The target is a co-chaperone DjlA N-terminal domain-containing protein from an unclassified Imperialibacter, possibly a single domain of the full protein.

Target sequence: MNAINDTMSYAIDRLQQEYQRYRPAKLTLEQFTYLVQMFPSLLVSMSDGVLDKEEWDAVLRAAENLGKNLAASPDEVESLSDVYKTEFRYLIDNSERWRKKFINALNDFLKEDPTAKDLVLESMYLFANATDGISSAEQKLIDELSSRLDLNN

Starting binder, a 71-residue minibinder: RKPMTPEELSEYVREILRDEVPGATPEQAQSILVFAQMMLLVKMPDADETDVYQEVKRTYERIRAEYDAAQ

Predicted structure:
Amino acid sequence: MNAINDTMSYAIDRLQQEYQRYRPAKLTLEQFTYLVQMFPSLLVSMSDGVLDKEEWDAVLRAAENLGKNLAASPDEVESLSDVYKTEFRYLIDNSERWRKKFINALNDFLKEDPTAKDLVLESMYLFANATDGISSAEQKLIDELSSRLDLNN
Amino acid sequence: RKPMTPEELSEYVREILRDEVPGATPEQAQSILVFAQMMLLVKMPDADETDVYQEVKRTYERIRAEYDAAQ
Repeated sequence: MNAINDTMSYAIDRLQQEYQRYRPAKLTLEQFTYLVQMFPSLLVSMSDGVLDKEEWDAVLRAAENLGKNLAASPDEVESLSDVYKTEFRYLIDNSERWRKKFINALNDFLKEDPTAKDLVLESMYLFANATDGISSAEQKLIDELSSRLDLNN
Repeated sequence: RKPMTPEELSEYVREILRDEVPGATPEQAQSILVFAQMMLLVKMPDADETDVYQEVKRTYERIRAEYDAAQ
């Protein structure tokens, strides 16, 4: 196994420890890191104040994809997918509480793994496009998050 | 929203993966595959998940093999 900071940041590990005091979700550090990487896209989905059916369907498909790829065994795919769906809903409903903490942890992670920057950026645009085009509110939020997370470097 | 043809899917997968696959560590490779699959599934809501997963994995392995052979 590589050194801890080759794949995961200490900031994400510390965030997970705090998060777990409020959420019974059982995620490995790797699985939680994907939740953190998806958080900007959840914010974009909510930027105009309404989470419509198409936006929620996109979130659900992301959760199912994470479950299929990250479950320890095929028997655990559905369970892990359901955990991601539940935690995505929670973060959507509680984004103000967690916004600074998730974005700060993600920023530290992206400094150590710059390959993830393009993935985060493209995911935000994908979720903005889940409805009919990108609204000005969505574009403004993507620009702000891209600047905050240094995604264009 | 109109579904992609198989040819358009293949080209979009190649665009996503082209710059990300060379030099990727095993951990980075997993992130690349997961995100590419997610992006295609969200963009193509009518697509068969198995077809998307197979195309992403096949394209990744092709790009990786070309890179490894060039080293």

Every structure and outcome here comes from computational prediction, and none from an assay.

The site is largely helical. The binder's second helix lies across it, with Phe35, Met38, Met39 and Val42 against a mostly hydrophobic surface that includes target Tyr34, Met38, Ala58, Ala62, Leu119 and Leu126. Target Arg61, Asn65 and Asn69 supply hydrogen bonds, while target Asp118 and Glu122 add negative charge. The starting binder is the first lead.

## Round 1

As a result of E27M + Q28W + E49L, predicted affinity decreases. In the current lead, binder Gln28 hydrogen bonds to target Thr115, Glu27 grazes target Asn2, and Glu49 sits near the like charge of target Glu64. The variant cannot be placed reliably, so its contacts are unknown. Losing the Gln28 bond may outweigh any relief from repulsion.

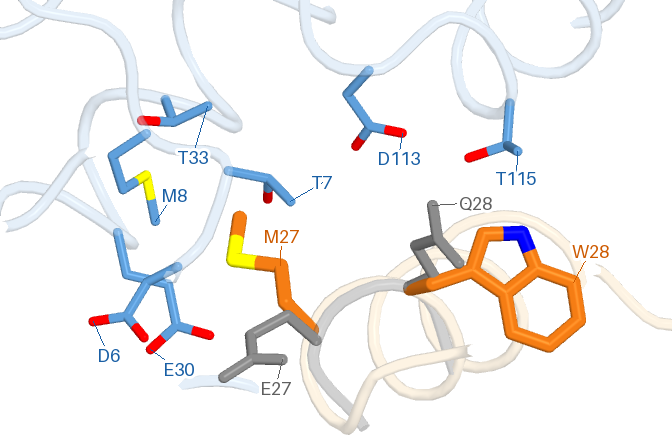
E27M and Q28W near target Thr7, Met8, Asp113 and Thr115, with old side chains gray, new ones orange and target residues blue. Dashes in these pictures mark polar contacts in a single prediction; the text follows the consensus of the predictions, so the two can differ.

## Round 2

R1K + F35Y + M44E is expected to weaken binding greatly. Binder Arg1 has no stable contact and Met44 only brushes target Arg61, but Phe35 nestles among target Tyr34, Gln37, Leu119 and Ser123. No dependable pose emerges. Burying a tyrosine hydroxyl there could be costly, although that replacement is not tested alone.

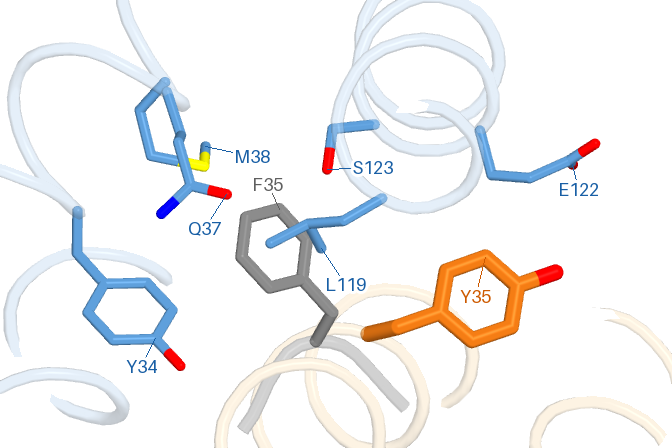
F35Y among target Tyr34, Gln37, Leu119 and Ser123.

## Round 3

The predicted verdict on L41F + K43A + Y53L is a severely impaired binder. Binder Tyr53 hydrogen bonds to target Asn65 and rests against target Lys68, Leu41 has a backbone hydrogen bond with target Arg61, and Lys43 skims target Leu126. The variant's placement is uncertain. Leucine cannot reproduce the tyrosine's side-chain bond, and a ring at 41 may crowd the interface.

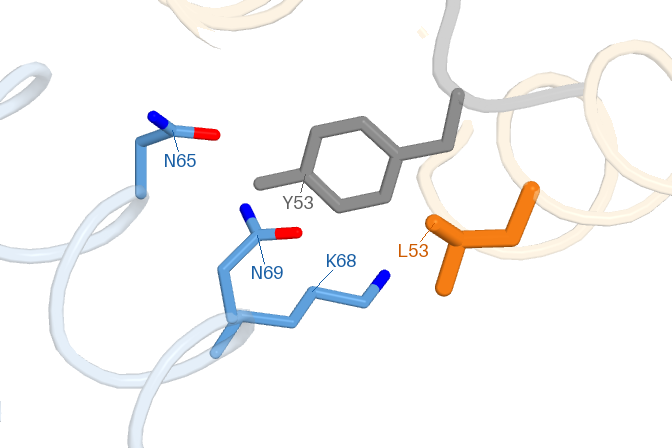
Y53L beside target Asn65, Lys68 and Asn69, with the variant overlaid on the earlier design's pose.

## Round 4

Between the current lead and the P3A + Y60K variant, the better predicted binder is the variant, by a wide margin. Neither old residue holds a steady contact. Now binder Ala3 meets target Asn129, and Lys60 hydrogen bonds to target Asn69.

The binder's N-terminus also engages: Arg1 forms a salt bridge with target Glu122, lies against target Tyr125 and makes a backbone hydrogen bond with target Gln139. Removing a rigid proline may let this loop settle. The repulsion between binder Glu20 and target Asp118 disappears, as do hydrogen bonds from binder Gln28 and Ser31 to target Thr115 and Tyr34. Both replacements carry forward.

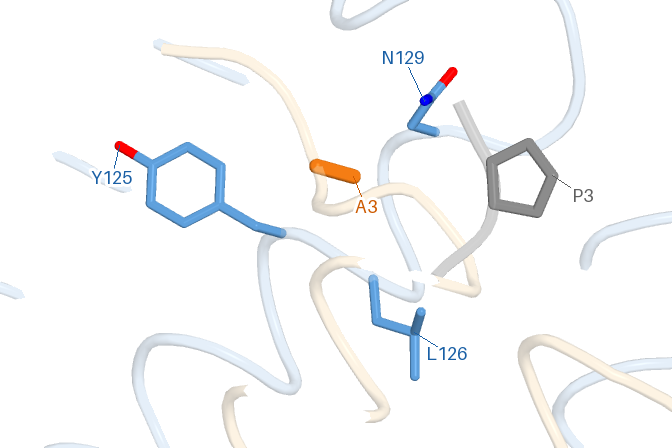
P3A near target Tyr125, Leu126 and Asn129, with the earlier binder overlaid on the variant's pose.

## Round 5

Relative to the current lead, V34L + F35H + Q37H seems to strongly disfavor complex formation in the prediction. Binder Val34 contacts target Tyr34, Asn65 and Asn69, Phe35 sits against target Tyr34, Gln37 and Leu119, and Gln37 hydrogen bonds to target Asn69. The variant has no trustworthy pose. A polar histidine may suit the hydrophobic seat at 35 poorly.

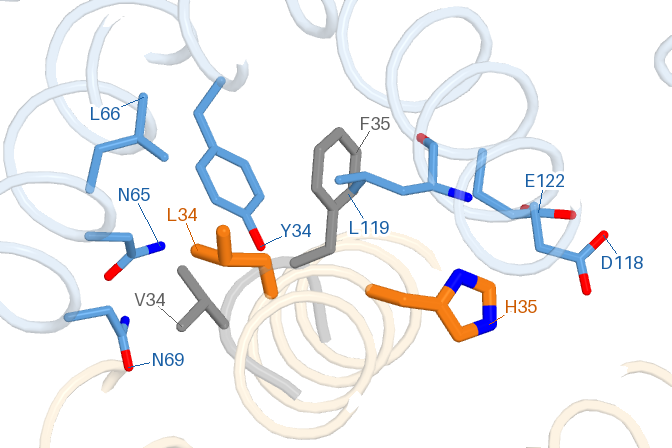
V34L and F35H near target Tyr34, Asn65, Asn69 and Leu119.

## Round 6

With Y12K + Q30M + F35M in place, modelled binding is much weaker than for the current lead. Binder Tyr12 leans on target Glu122, Gln30 lightly touches target Glu30, Tyr34 and Leu70, and Phe35 fills the space by target Leu119. Lysine could in principle pair with the glutamate, but without a reliable pose the contacts cannot explain the result.

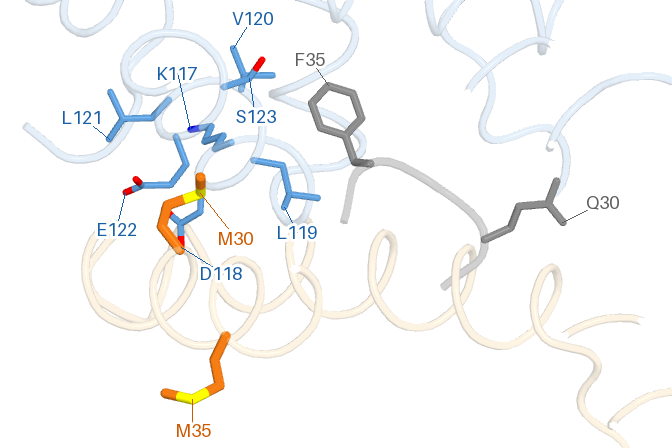
F35M and Q30M with target Asp118, Leu119, Glu122 and Ser123, the variant overlaid on the earlier design's pose.

## Round 7

V34F + M38Q + K60Y brings a steep fall in predicted affinity. Binder Met38 lies against target Met38, Ala62 and Asn65, with binder Val34 nearby on target Tyr34 and Asn69. The new complex is poorly defined. Glutamine would put an amide in a largely nonpolar spot, phenylalanine adds bulk, and restoring Tyr60 gives up the lysine that bonds to target Asn69.

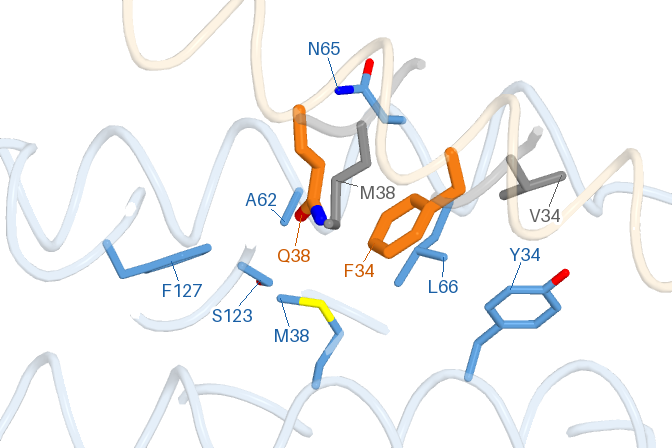
V34F and M38Q among target Tyr34, Met38, Ala62, Asn65 and Leu66.

## Round 8

Y12R + Q37M + M38R is expected to weaken binding sharply, and it yields no credible pose. Methionine at binder position 37 cannot keep glutamine's hydrogen bond to target Asn69. Arginine at 38 would bury a charge beside target Met38 and Ala62, and arginine at 12 removes the ring from target Glu122. Any of these could contribute.

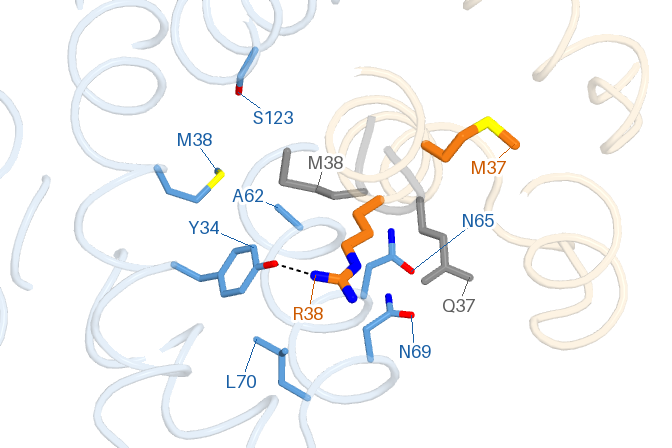
M38R and Q37M near target Tyr34, Met38, Ala62 and Asn69.

## Round 9

For Y12W + Q30F + F35M, the computed verdict is a much improved binder. Binder Trp12 spreads over target Asp118, Leu119 and Glu122, where tyrosine reached only the glutamate. Phe30 remains peripheral, near target Tyr34 and Leu70. Met35 keeps target Tyr34 and Leu119 but lets go of target Gln37, and binder Met39 gains target Ser123.

F35M also appears in round 6, so the difference between these variants lies at positions 12 and 30. The broad tryptophan ring is a plausible contributor. All three replacements carry forward.

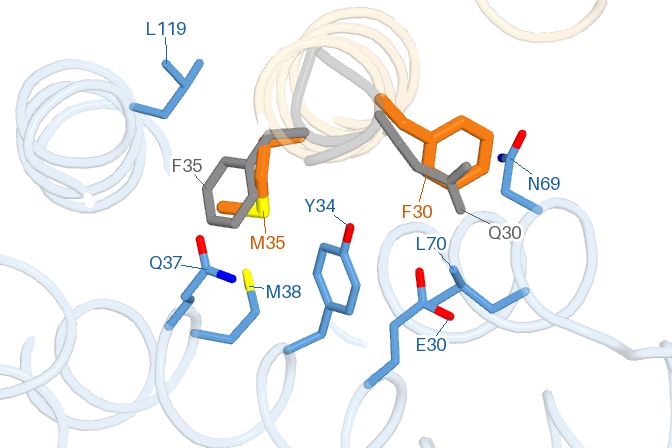
F35M and Q30F near target Glu30, Tyr34, Leu70 and Leu119.

## Round 10

Of the current lead and the K2N + M35F + A36M variant, the lead is predicted to bind far better. Binder Lys2 and Ala36 only graze target Ile134 and Leu119, respectively, while Met35 sits between target Tyr34 and Leu119. The variant cannot be positioned with confidence. Phe35 is tolerated in earlier leads, so the trouble may be its combination with added bulk at 36 and 12.

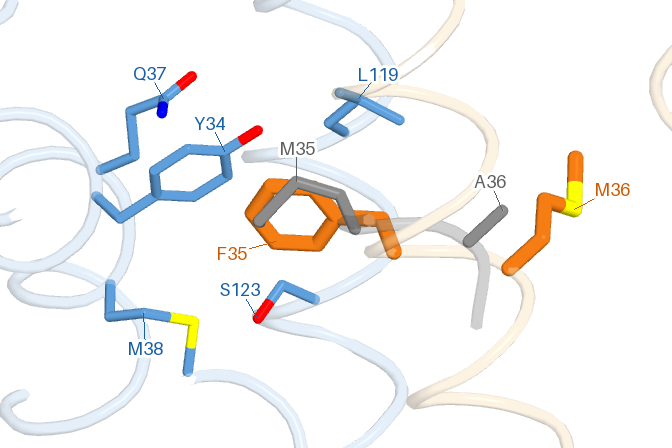
M35F and A36M beside target Tyr34, Gln37, Leu119 and Ser123.

## Round 11

Compared with the current lead, R1M + F30L + S31Y appears to disfavor the modelled complex heavily. Binder Met1 loses arginine's salt bridge to target Glu122 and only skims target Tyr125 and Gln139. Leu30 just brushes target Tyr34, and binder Met39 loses target Ser123. Tyr31 does gain packing against target Tyr34 and a hydrogen bond to target Gln37, but these apparently fail to offset the loosened N-terminus.

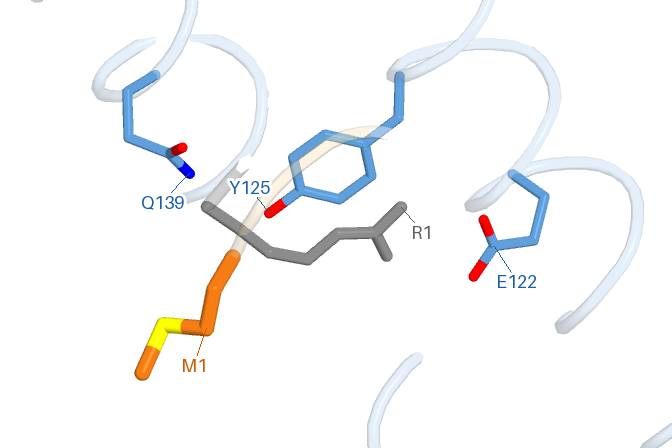
R1M beside target Glu122, Tyr125 and Gln139.

## Round 12

With R1K + S31F in place, predicted binding is far weaker than for the current lead, and the pose is unresolved. Lysine keeps the charge of binder Arg1 but lacks the flat guanidinium group that may suit target Glu122 and Tyr125. Binder Ser31 lightly touches target Tyr34 and Gln37. As in round 11, a ring at 31 accompanies the loss of Arg1, so their effects cannot be separated.

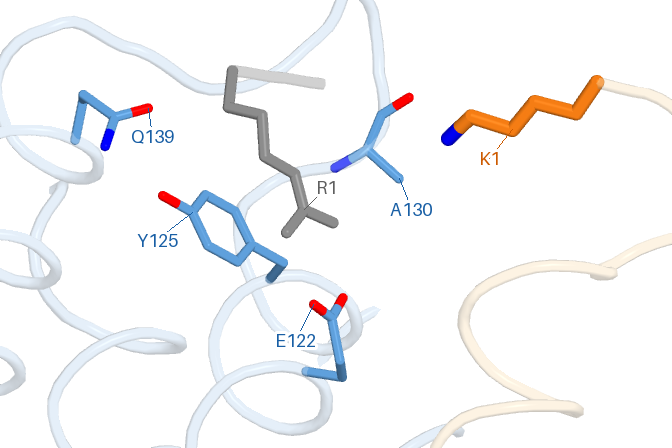
R1K near target Glu122, Tyr125 and Gln139, with the variant overlaid on the earlier design's pose.

## Round 13

As a result of M35L + V42I, computed affinity drops substantially. Binder Val42 is enclosed by target Ala58, Arg61, Ala62, Leu126 and Phe127, while Met35 lies on target Tyr34 and Leu119. No reliable pose results. Both replacements stay hydrophobic, which suggests that shape matters at one or both positions.

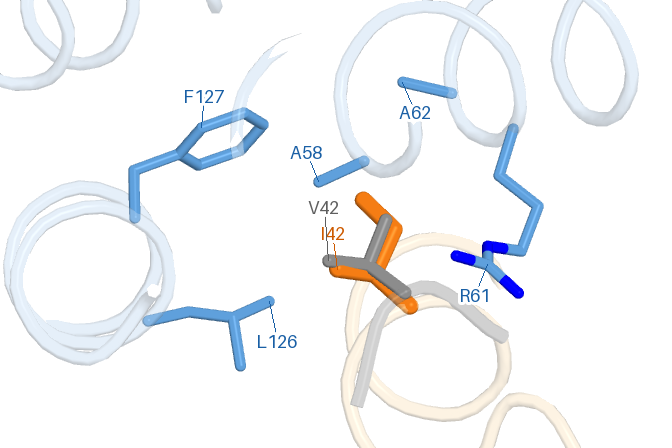
V42I among target Ala58, Arg61, Ala62, Leu126 and Phe127.

## Round 14

K2R + E27K + L41A is expected to improve binding. Binder Glu27 has no steady partner, whereas Lys27 hydrogen bonds to the backbone of target Thr7 and lies along target Met8. Arg2, like the lysine before it, only grazes target Ile134.

Binder Ala41 stays against target Asn65 but loses the backbone bond with target Arg61. Binder Met38 gains target Leu66 and a backbone hydrogen bond with target Asn65, and binder Tyr53 regains its bond to that asparagine. The smaller side chain at 41 may let the helix sit closer. All three replacements carry forward.

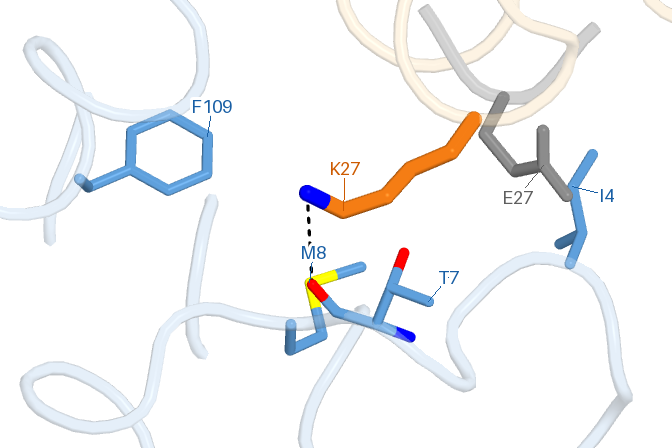
E27K near target Ile4, Thr7 and Met8.

## Round 15

The modelled verdict on E20D + Q28E + V42I is a greatly impaired binder. Binder Glu28 still touches target Asp113, as glutamine does, but now brings a like charge. Asp20 loses a faint contact with target Thr115. Ile42 reaches target Met38 while slipping off target Ala58.

Binder Lys27 and Phe30 lose their hold on target Thr7, Met8 and Ile4, despite gains elsewhere such as a hydrogen bond from binder Ser31 to target Tyr34. Repulsion and altered seating could both be responsible.

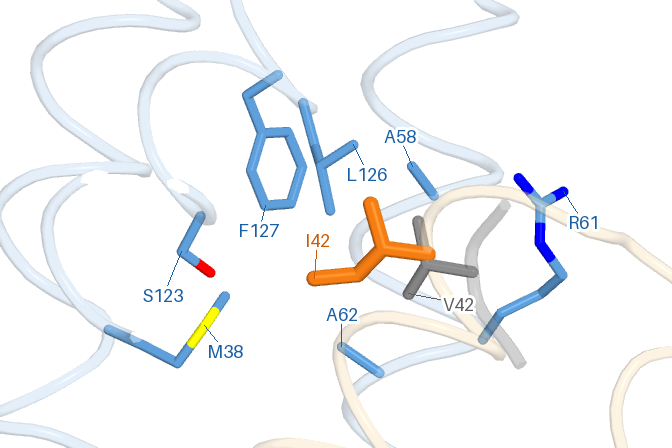
V42I with target Met38, Ala58, Ala62, Leu126 and Phe127.

## Round 16

Between the current lead and the Q28H + V42W variant, the prediction prefers the lead. Binder His28 keeps the contact with target Asp113, and Trp42 retains most of valine's neighbors. Binder Ala41 and Pro45 pick up target Arg61, and Leu9 meets target Leu126, but Lys27 loses its bond to target Thr7. The large ring is accommodated, perhaps at the price of shifting the helix.

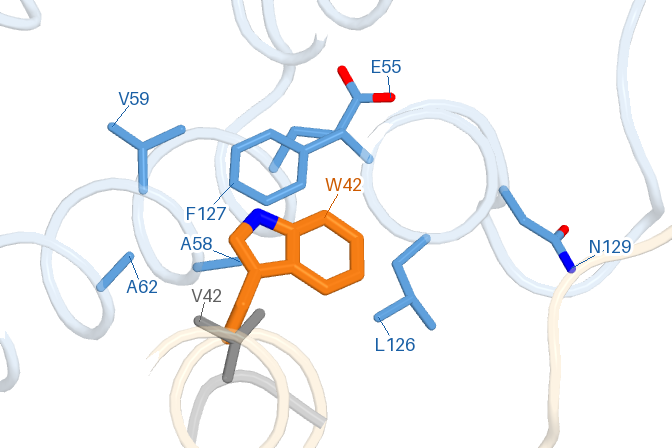
V42W among target Ala58, Ala62, Leu126 and Phe127.

## Round 17

Relative to the current lead, F30R + A36K + D48E is predicted to strongly disfavor complex formation. Binder Arg30 trades phenylalanine's packing on target Ile4 and Leu70 for a salt bridge with target Glu30. Glu48 turns a slight touch on target Lys68 into a salt bridge, Lys36 presses on target Leu119, and Lys60 regains its bond to target Asn69.

However, binder Trp12 loses target Leu119, and the bonds from binder Arg1 and Lys27 to target Gln139 and Thr7 break. The new salt bridges seem a poor exchange for these contacts.

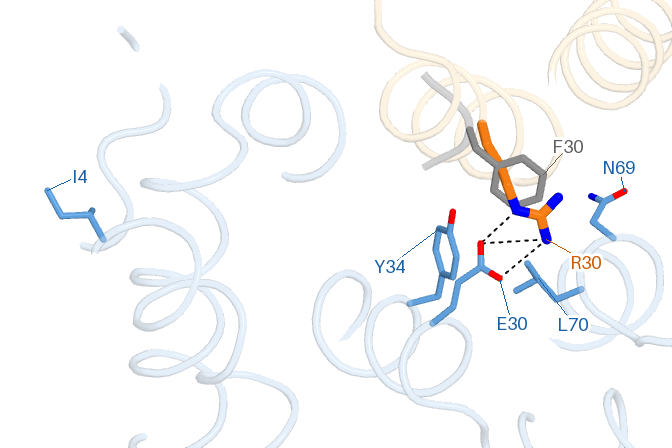
F30R near target Ile4, Glu30, Tyr34 and Leu70.

## The best design

The round 14 variant is the best overall, carrying K2R + P3A + Y12W + E27K + Q30F + F35M + L41A + Y60K. Its modelled interface is confident, and it is predicted to bind far better than the starting design.

Final sequence: RRAMTPEELSEWVREILRDEVPGATPKQAFSILVMAQMMLAVKMPDADETDVYQEVKRTKERIRAEYDAAQ

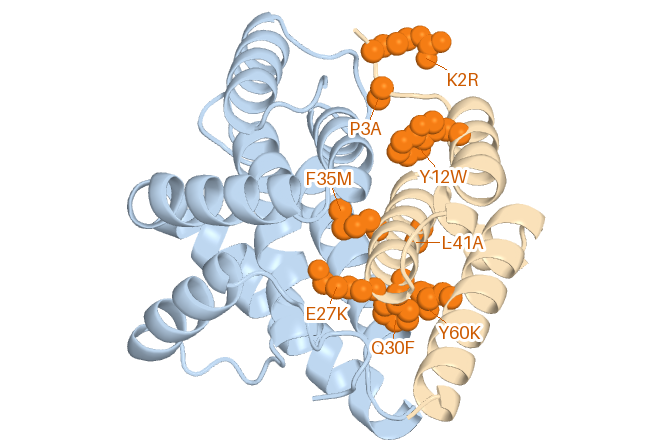
The whole final complex, with the target pale blue, the binder pale orange and side chains that differ from the start as orange spheres.

## What the target wants

The predictions favor a closely fitted hydrophobic face on the binder's second helix: Val34 and Met35 against target Tyr34, Met38 against target Met38, Ala62 and Leu66, Met39 against target Leu126, and compact Val42 between target Ala58 and Phe127. Broad rings flank it, with binder Trp12 over target Leu119 and Phe30 on target Ile4 and Leu70. A small residue suits binder position 41.

Around this core, they favor binder Arg1 at target Glu122 and Tyr125, alanine over proline at 3, Lys27 at the backbone of target Thr7, and Gln37 and Tyr53 bonding to target Asn69 and Asn65. Lys60 arrives with a large predicted gain, though its bond to target Asn69 does not persist.

The predictions argue against polar side chains at binder positions 35 and 38, extra bulk at 34, 36 and 42, an acid at 28 beside target Asp113, and trading hydrophobic packing for surface salt bridges. Because every round combines replacements, these preferences are inferences from groups of changes.